# Nanobody edits against the NrdR ATP-cone domain

A glutamate set in a helix among hydrophobic neighbours marked this site on the ATP-cone domain of the transcriptional repressor NrdR from Treponema denticola. All structures and binding outcomes here were computed, and none was measured.

Target sequence: FMVIKKDGRREPFDRKKLEKGIERALEKRPVSLNSIENIVTEIEDQAVLNSGLNKEIETTVLGEMVLSHLYSIDKVAYIRFASVYKQFSNLDE

Starting nanobody (VHH) sequence: QVQLAETGGGLVQPGGARTLSCAASESISRFLVMGWYRQAPGKPRELVAEIFRSGYTNYGDSLKGRFTISRDNAANTVNLQMNNLAPEDTALYYCNAKLVDGERLYEYWGQGTQVTVSS

Predicted starting complex, target first:
Amino acid sequence: FMVIKKDGRREPFDRKKLEKGIERALEKRPVSLNSIENIVTEIEDQAVLNSGLNKEIETTVLGEMVLSHLYSIDKVAYIRFASVYKQFSNLDE
Amino acid sequence: QVQLAETGGGLVQPGGARTLSCAASESISRFLVMGWYRQAPGKPRELVAEIFRSGYTNYGDSLKGRFTISRDNAANTVNLQMNNLAPEDTALYYCNAKLVDGERLYEYWGQGTQVTVSS
Repeated sequence: FMVIKKDGRREPFDRKKLEKGIERALEKRPVSLNSIENIVTEIEDQAVLNSGLNKEIETTVLGEMVLSHLYSIDKVAYIRFASVYKQFSNLDE
Repeated sequence: QVQLAETGGGLVQPGGARTLSCAASESISRFLVMGWYRQAPGKPRELVAEIFRSGYTNYGDSLKGRFTISRDNAANTVNLQMNNLAPEDTALYYCNAKLVDGERLYEYWGQGTQVTVSS
């Protein structure tokens, strides 16, 4: 499926890019690599369902899916991700 | 200074329905996410539902599709439609709003509204 950036550009979903974004938010936090892998898998599955018939999802919605998982796991990571997510407008990270 | 006011609580029979409403003192479009949490006596507070700025919704695991969260920008409210209520849904329901500014999380809570499902 395709990811729609805020500026309207489209790119294929990149699981590794999502994983690295979550790892970055959880850097030095007491969360296992297995837990991160499970979160990425759940978000990828959720994104497929949310992409609908057009097979498209907005970057904003992906970021909100990440936030919904992070809040219950680690509030420091939640804040880190929310700060970056809010400031990203059109960039790949 | 953000104030959240819940309405719609009360006594309801099992199987009944109820709509909770949360009015905010500021534009709801300013928040990252708004939602509802609940706390039954002796239990931790748990997420019921939340709605993000984009309209993405997330629900607590135990609700089994019985609850629906929605946003009314014109009324400046976030609403929770609760259906097929059961005694285990008895709790104090809190409106919540989150704002991230810089590297800080600001959380705002309402006073809560009691929903009681009695036999």

Numbering ran sequentially along each chain, without an antibody scheme. In the starting model, that glutamate, target Glu64, formed hydrogen bonds with the side chain and backbone of binder Ser54 in CDR2. Nearby, binder Phe52 lay against target Glu64, Leu67 and Ser68, and binder Tyr56 covered target Val61, Glu64 and Met65. CDR3 met the target from Tyr71 to Lys86. Each step edited the best nanobody so far, called the reference, and was compared with it.

1. Glu50Met + Arg53Asn + Tyr56Asp was predicted to diminish binding sharply. No reliable pose emerged, so the new contacts were unknown. Aspartate at binder position 56 would have removed a ring from the hydrophobic patch and placed a negative charge near target Glu64, a plausible double penalty.

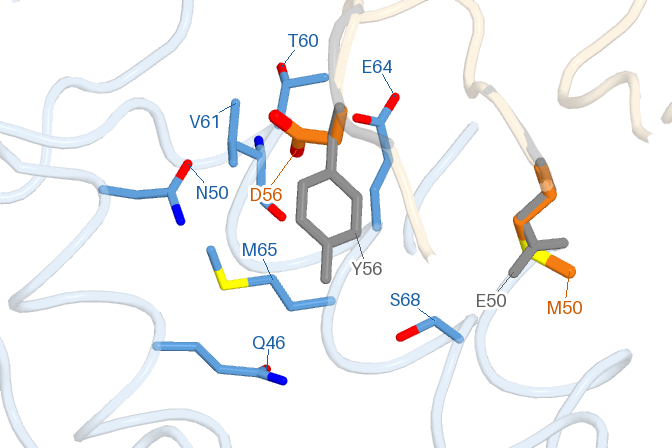
Tyr56Asp + Glu50Met overlaid on the reference pose, with old side chains gray, new ones orange and target residues, including Val61, Glu64 and Met65, blue. These views use one predicted model apiece and draw its polar contacts as dashes; the description keeps to bonds found in a majority of the models.

2. Tyr56Met + Glu103Val greatly diminished predicted binding. Binder Met56 still lay against target Glu64 and Met65 but lost Val61, suggesting that a slender chain covered the patch less well than a ring. Binder position 103 only grazed the target before and after.

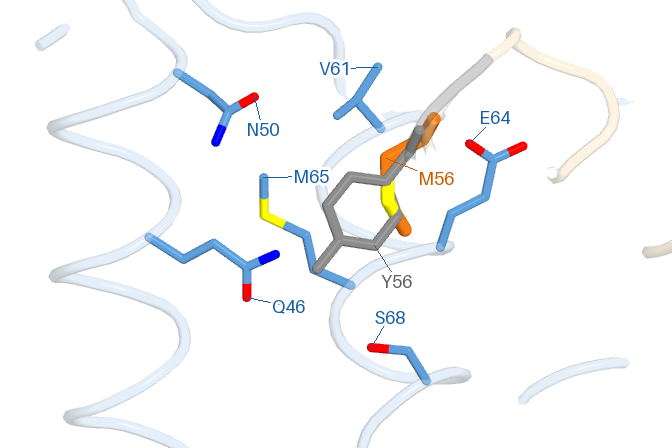
Tyr56Met beside target Val61, Glu64 and Met65.

3. With Tyr56Ile + Lys98Arg, binding was predicted to diminish steeply. The edits disturbed both the CDR2 ring and the CDR3 lysine that had rested on target Tyr71 and Tyr78. The variant could not be placed with confidence, and this step alone did not separate the two effects.

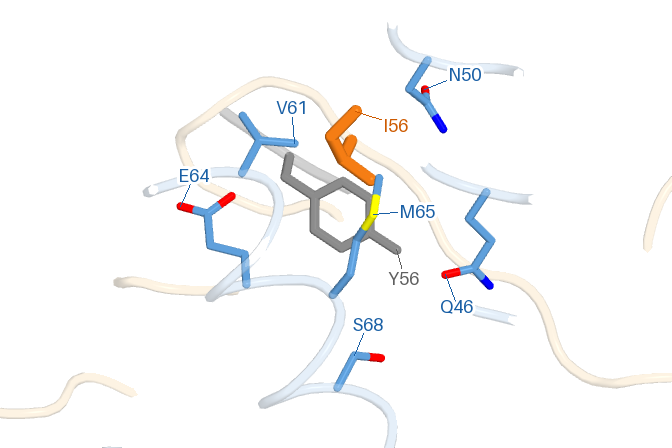
Tyr56Ile with target Val61, Glu64 and Met65.

4. Arg53Tyr + Tyr56Val was predicted to diminish binding. Binder Tyr53 reached target Leu91, whereas the arginine had only brushed Glu64, but binder Val56 gave up target Met65. The new contact may have been too little to offset the missing ring.

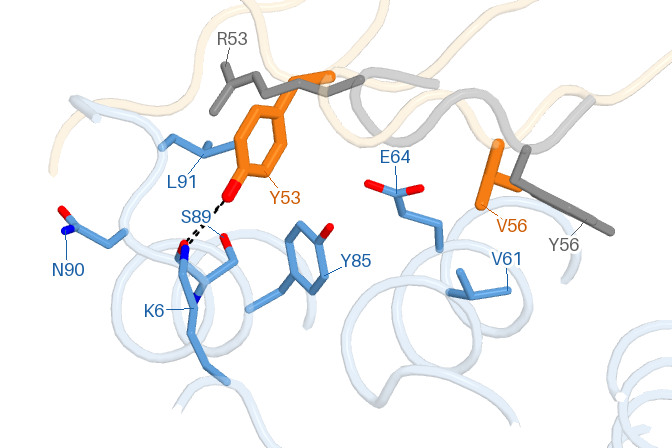
Tyr56Val + Arg53Tyr near target Val61, Glu64 and Leu91.

5. Phe52Tyr + Tyr56Arg + Gly102Pro strongly diminished modelled binding and left the pose uncertain. Arginine may have suited target Val61 and Met65 poorly. Proline, rigid and lacking an amide hydrogen, could also have disrupted the backbone hydrogen bond from binder Gly102 to target Ser83.

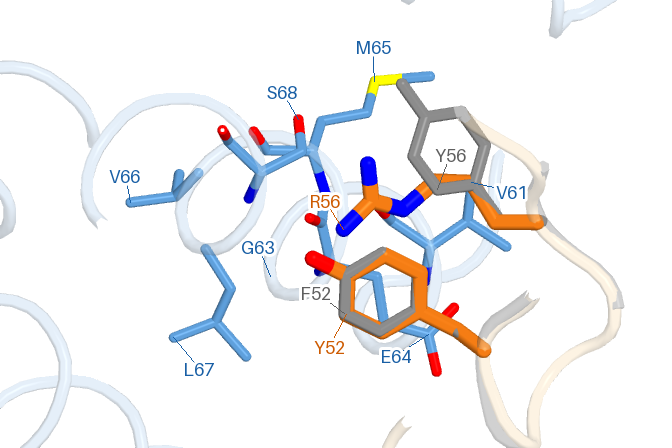
Tyr56Arg + Phe52Tyr overlaid on the reference pose, with target Val61, Glu64, Met65 and Leu67.

6. For Phe52Leu + Ser54Thr, the prediction was greatly diminished binding, with no dependable structure. Leucine removed a flat ring from target Glu64, Leu67 and Ser68, while threonine's extra methyl might have crowded the hydrogen bonds to target Glu64. Either could have been responsible.

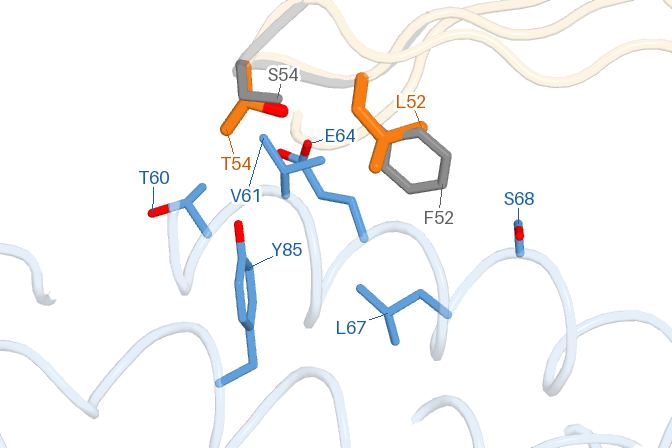
Ser54Thr + Phe52Leu overlaid on the reference pose, beside target Glu64, Leu67 and Ser68.

7. Phe52Asn + Lys98Trp was predicted to diminish binding severely. The pose was again unresolved. A small polar asparagine probably could not replace the packing of binder Phe52, and tryptophan may have been too bulky where binder Lys98 had met target Tyr71 and Tyr78.

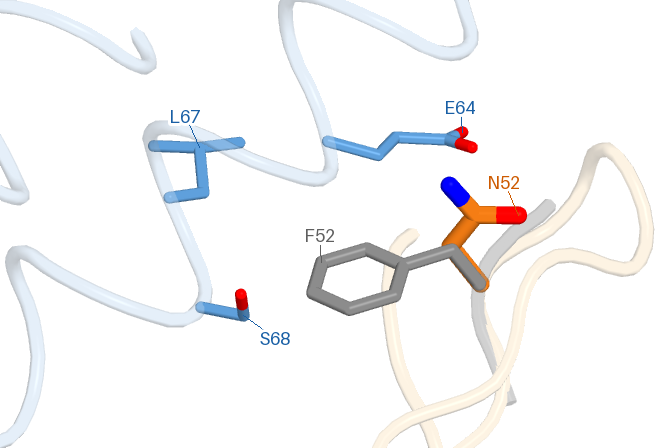
Phe52Asn with target Glu64, Leu67 and Ser68.

8. Tyr56Phe + Leu99Val + Leu105Val diminished predicted binding. Binder Phe56 and Val105 kept their predecessors' partners, and position 99 had no stable contact either way. Elsewhere, binder Val100 left target Ala82, and binder Gly102 lost its hydrogen bond to target Ser83. The shorter CDR3 side chains may therefore have altered how that loop sat.

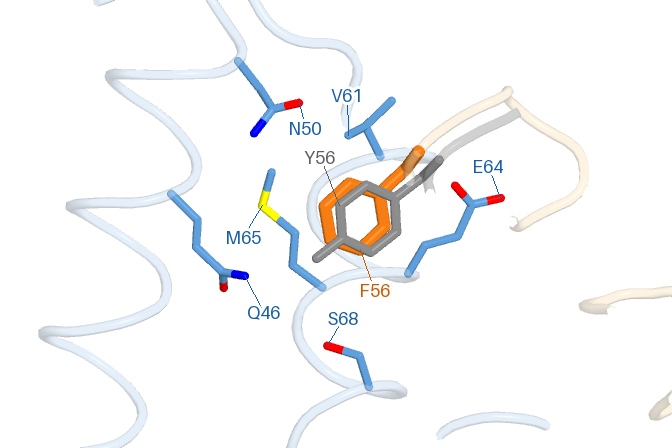
Tyr56Phe against target Val61, Glu64 and Met65.

9. Glu50Tyr + Tyr56Ser + Lys98Gly was expected to diminish binding by a wide margin. No trustworthy pose was obtained. Serine and glycine presumably left too little side chain to cover the target's Val61 and Met65 patch or to reach its Tyr71 and Tyr78. The starting design remained the reference.

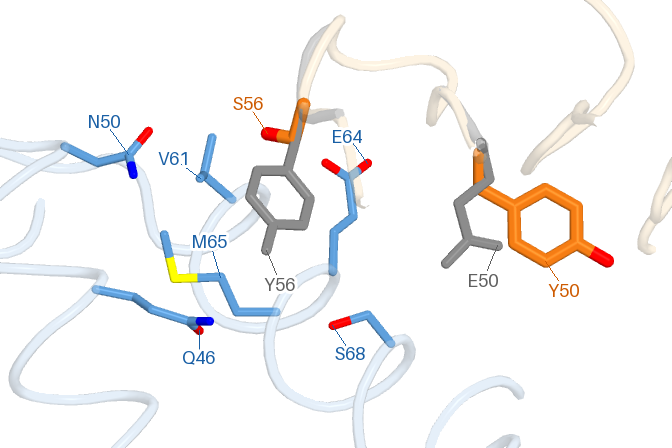
Tyr56Ser + Glu50Tyr overlaid on the reference pose, near target Val61, Met65 and Ser68.

10. Tyr56Trp + Lys98Arg was predicted to boost binding and became the reference. Binder Trp56 retained target Val61, Glu64 and Met65 and extended to Ser68, while binder Arg98 stayed on target Tyr71 and hydrogen-bonded to Tyr78. Binder Glu50 and Asn58 gained hydrogen bonds to target Ser68, and binder Arg53 reached target Leu91. Losses included binder Phe52 on target Leu67 and the bond from binder Gly102 to target Ser83. Step 3 differed only in having isoleucine at 56, so tryptophan was clearly preferred to it, probably for its broad ring. How the two edits shared the gain over the start remained unknown.

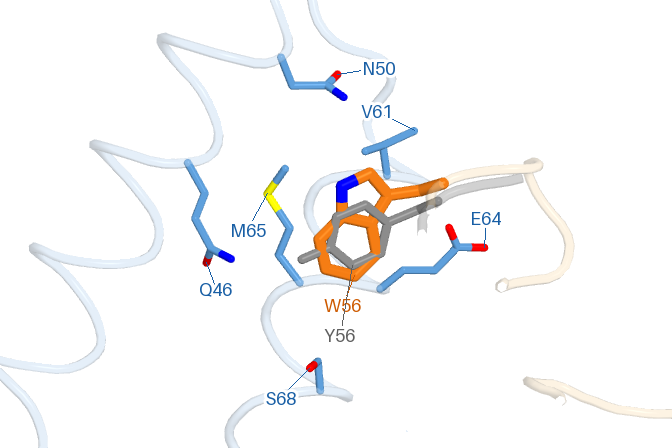
Tyr56Trp with target Val61, Glu64, Met65 and Ser68.

11. Ser54Asn + Leu105Phe sharply diminished computed binding. Binder Asn54 kept the hydrogen bonds to target Glu64 and added one to Tyr85. However, binder Phe105 lacked the leucine's contact with target Lys75, and binder Arg53 and Val100 came away from target Leu91 and Tyr78, respectively. The larger side chains may have unsettled neighbouring packing.

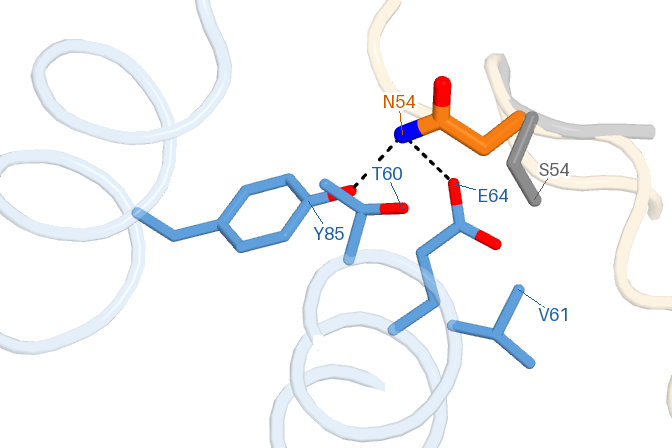
Ser54Asn near target Glu64 and Tyr85.

12. Arg53Lys + Ser54Arg + Asn58Ser was predicted to diminish binding greatly. Binder Arg54 gained a salt bridge to target Asp92 but lost the side-chain hydrogen bond to Glu64. The hydrogen bonds from binder position 53 to target Leu91 and from position 58 to target Ser68 also went, as did some CDR3 packing on target Tyr78. These losses apparently outweighed the new contacts.

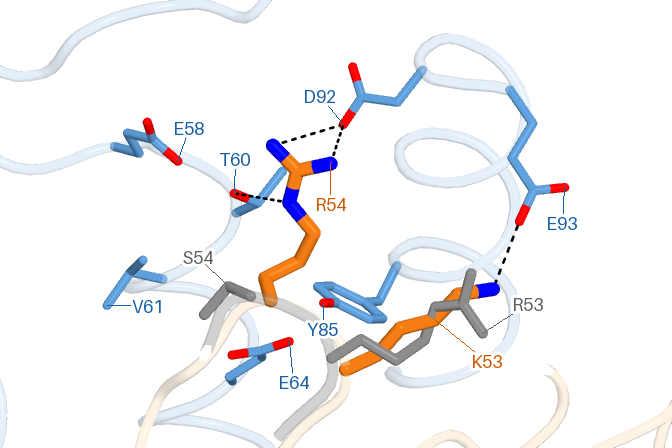
Ser54Arg + Arg53Lys with target Thr60, Glu64 and Asp92.

13. After Arg53Lys + Arg98Gln + Glu107Pro, predicted binding diminished. Binder Arg98 and Glu107 had hydrogen-bonded to target Tyr78 and Tyr71, respectively, whereas glutamine only skimmed those rings and proline made no lasting contact. This suggested that the tyrosines needed long polar partners, although binder Lys53 also lost target Leu91.

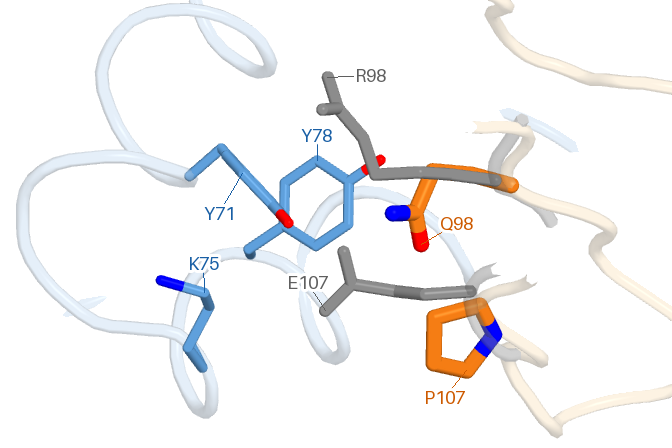
Arg98Gln + Glu107Pro beside target Tyr71, Lys75 and Tyr78.

14. Leu32Asp + Phe52Tyr + Asp101Arg boosted predicted binding, and all three edits entered the reference. Binder position 32 traded packing on target Tyr85 for a salt bridge with Lys86. Binder Arg101 reached target Glu93, and binder Tyr52 kept the ring contacts with target Glu64 and Ser68. Better charge pairing may have driven the gain, though no edit was isolated. In exchange, binder Arg53 now sat near the like-charged target Lys86, and binder Glu50 and Asn58 lost their hydrogen bonds to target Ser68.

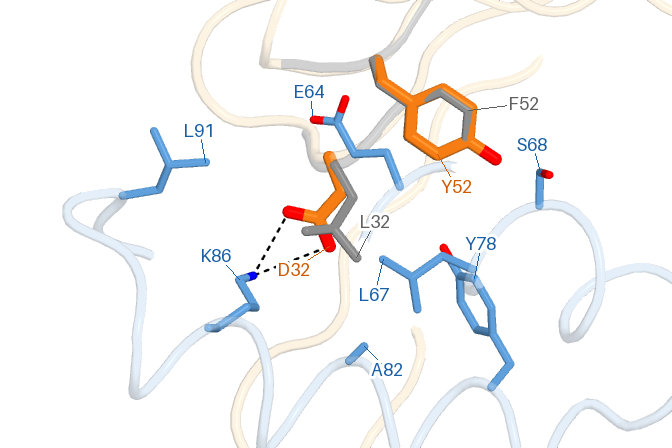
Phe52Tyr + Leu32Asp with target Glu64, Ser68 and Lys86.

15. Val33Met + Asn96Tyr + Glu103Ile was predicted to diminish binding steeply. All three positions had been at the fringe of the interface, yet the nanobody adopted a different pose, with its Ile103 against target Ala82 and Tyr85. Added bulk or hydrophobicity may have displaced it from the earlier fit.

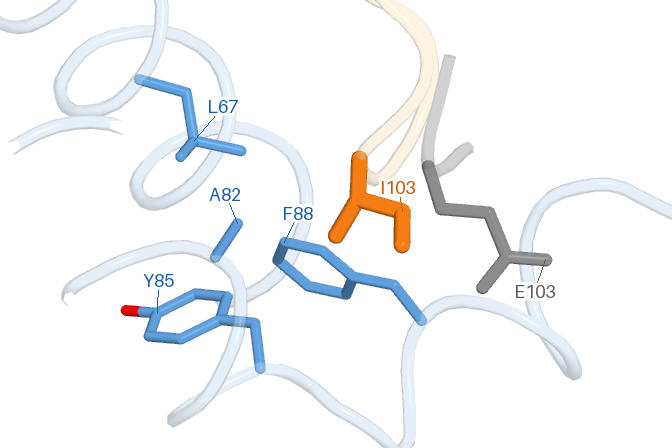
Glu103Ile near target Ala82 and Tyr85, with the old binder overlaid on the new pose.

16. Glu50Asp + Arg53Gln left predicted binding essentially unchanged and was not kept. Glutamine removed the binder's positive charge near target Lys86, while binder Asp50 lost a faint contact with target Ser68. Either both effects were minor or they cancelled.

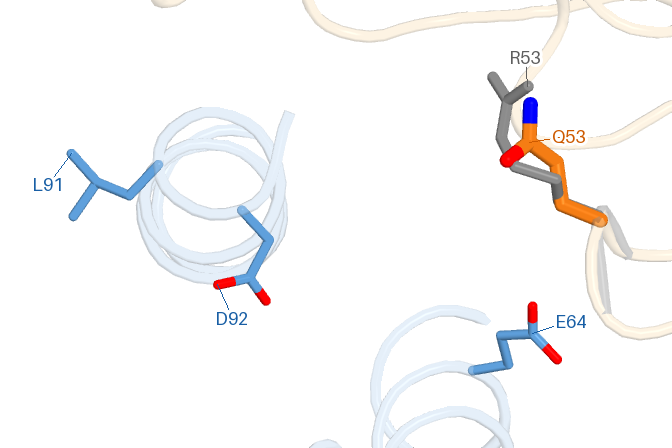
Arg53Gln with target Glu64, Leu91 and Asp92.

17. With Asn96His + Arg101Glu, modelled binding stayed about level, and the reference stood. Binder His96 turned a glancing contact with target Tyr71 into a hydrogen bond, while binder position 101 lost target Glu93. The gain may have balanced the loss.

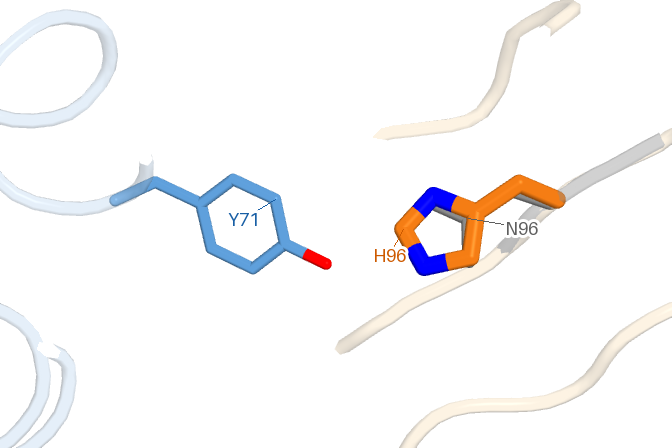
Asn96His beside target Tyr71.

18. Asp32Tyr + Tyr52Leu + Leu105Ser was predicted to diminish binding heavily. Binder Tyr32 exchanged the salt bridge with target Lys86 for contacts with Glu64, Leu67 and Tyr78. Binder Leu52 lost target Ser68, and binder Ser105 lost target Ile79. The pose shifted, and binder Ser54 no longer hydrogen-bonded to target Glu64. A new salt bridge from binder Arg53 to that glutamate apparently did not compensate.

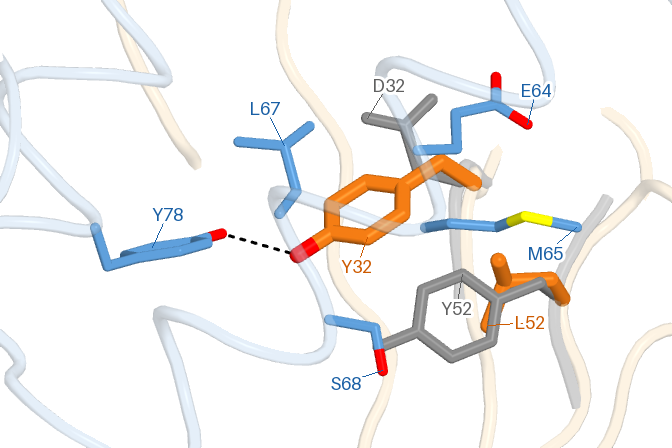
Tyr52Leu + Asp32Tyr near target Glu64, Leu67 and Tyr78, with the old binder overlaid on the new pose.

The best design overall came from step 14 and carried Leu32Asp + Phe52Tyr + Tyr56Trp + Lys98Arg + Asp101Arg. Its interface was modelled with confidence, and its predicted binding was far better than the start's.

Final sequence: QVQLAETGGGLVQPGGARTLSCAASESISRFDVMGWYRQAPGKPRELVAEIYRSGWTNYGDSLKGRFTISRDNAANTVNLQMNNLAPEDTALYYCNARLVRGERLYEYWGQGTQVTVSS

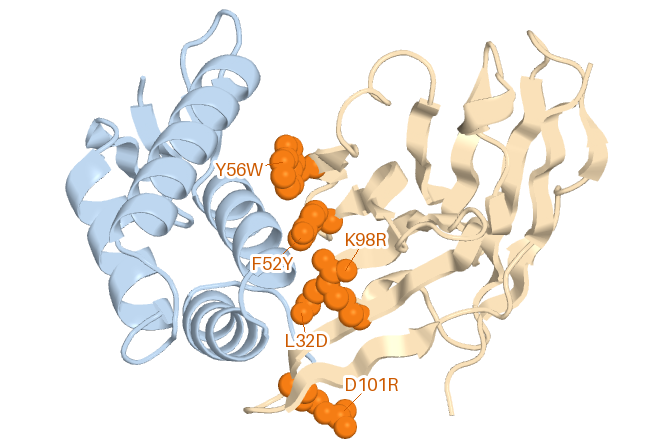
The final complex, with the target pale blue, the binder pale orange and side chains that differ from the start as orange spheres.

In CDR2, the predictions favored a broad aromatic, preferably tryptophan, at binder position 56 over target Val61, Glu64, Met65 and Ser68. They also favored a ring at binder position 52 and a small serine at 54 hydrogen-bonding to target Glu64. In CDR3, the preferred design set binder Arg98 and Glu107 against the target's Tyr71 and Tyr78 pair, with the hydrophobic binder Val100 and Leu105 on target Tyr78 and Ile79. Opposite charges completed the interface: binder Asp32 with target Lys86 and, less certainly needed, binder Arg101 by target Glu93.

The predictions disfavored designs with non-aromatic residues at binder positions 52 or 56, larger residues at 54, replacements for Leu105, or several bulky or hydrophobic additions at the fringe. Because edits came in groups, most of these preferences were inferences. A new hydrogen bond or salt bridge was not enough on its own, and the favored designs added such contacts while keeping the rings and Ser54 of the binder in place around target Glu64.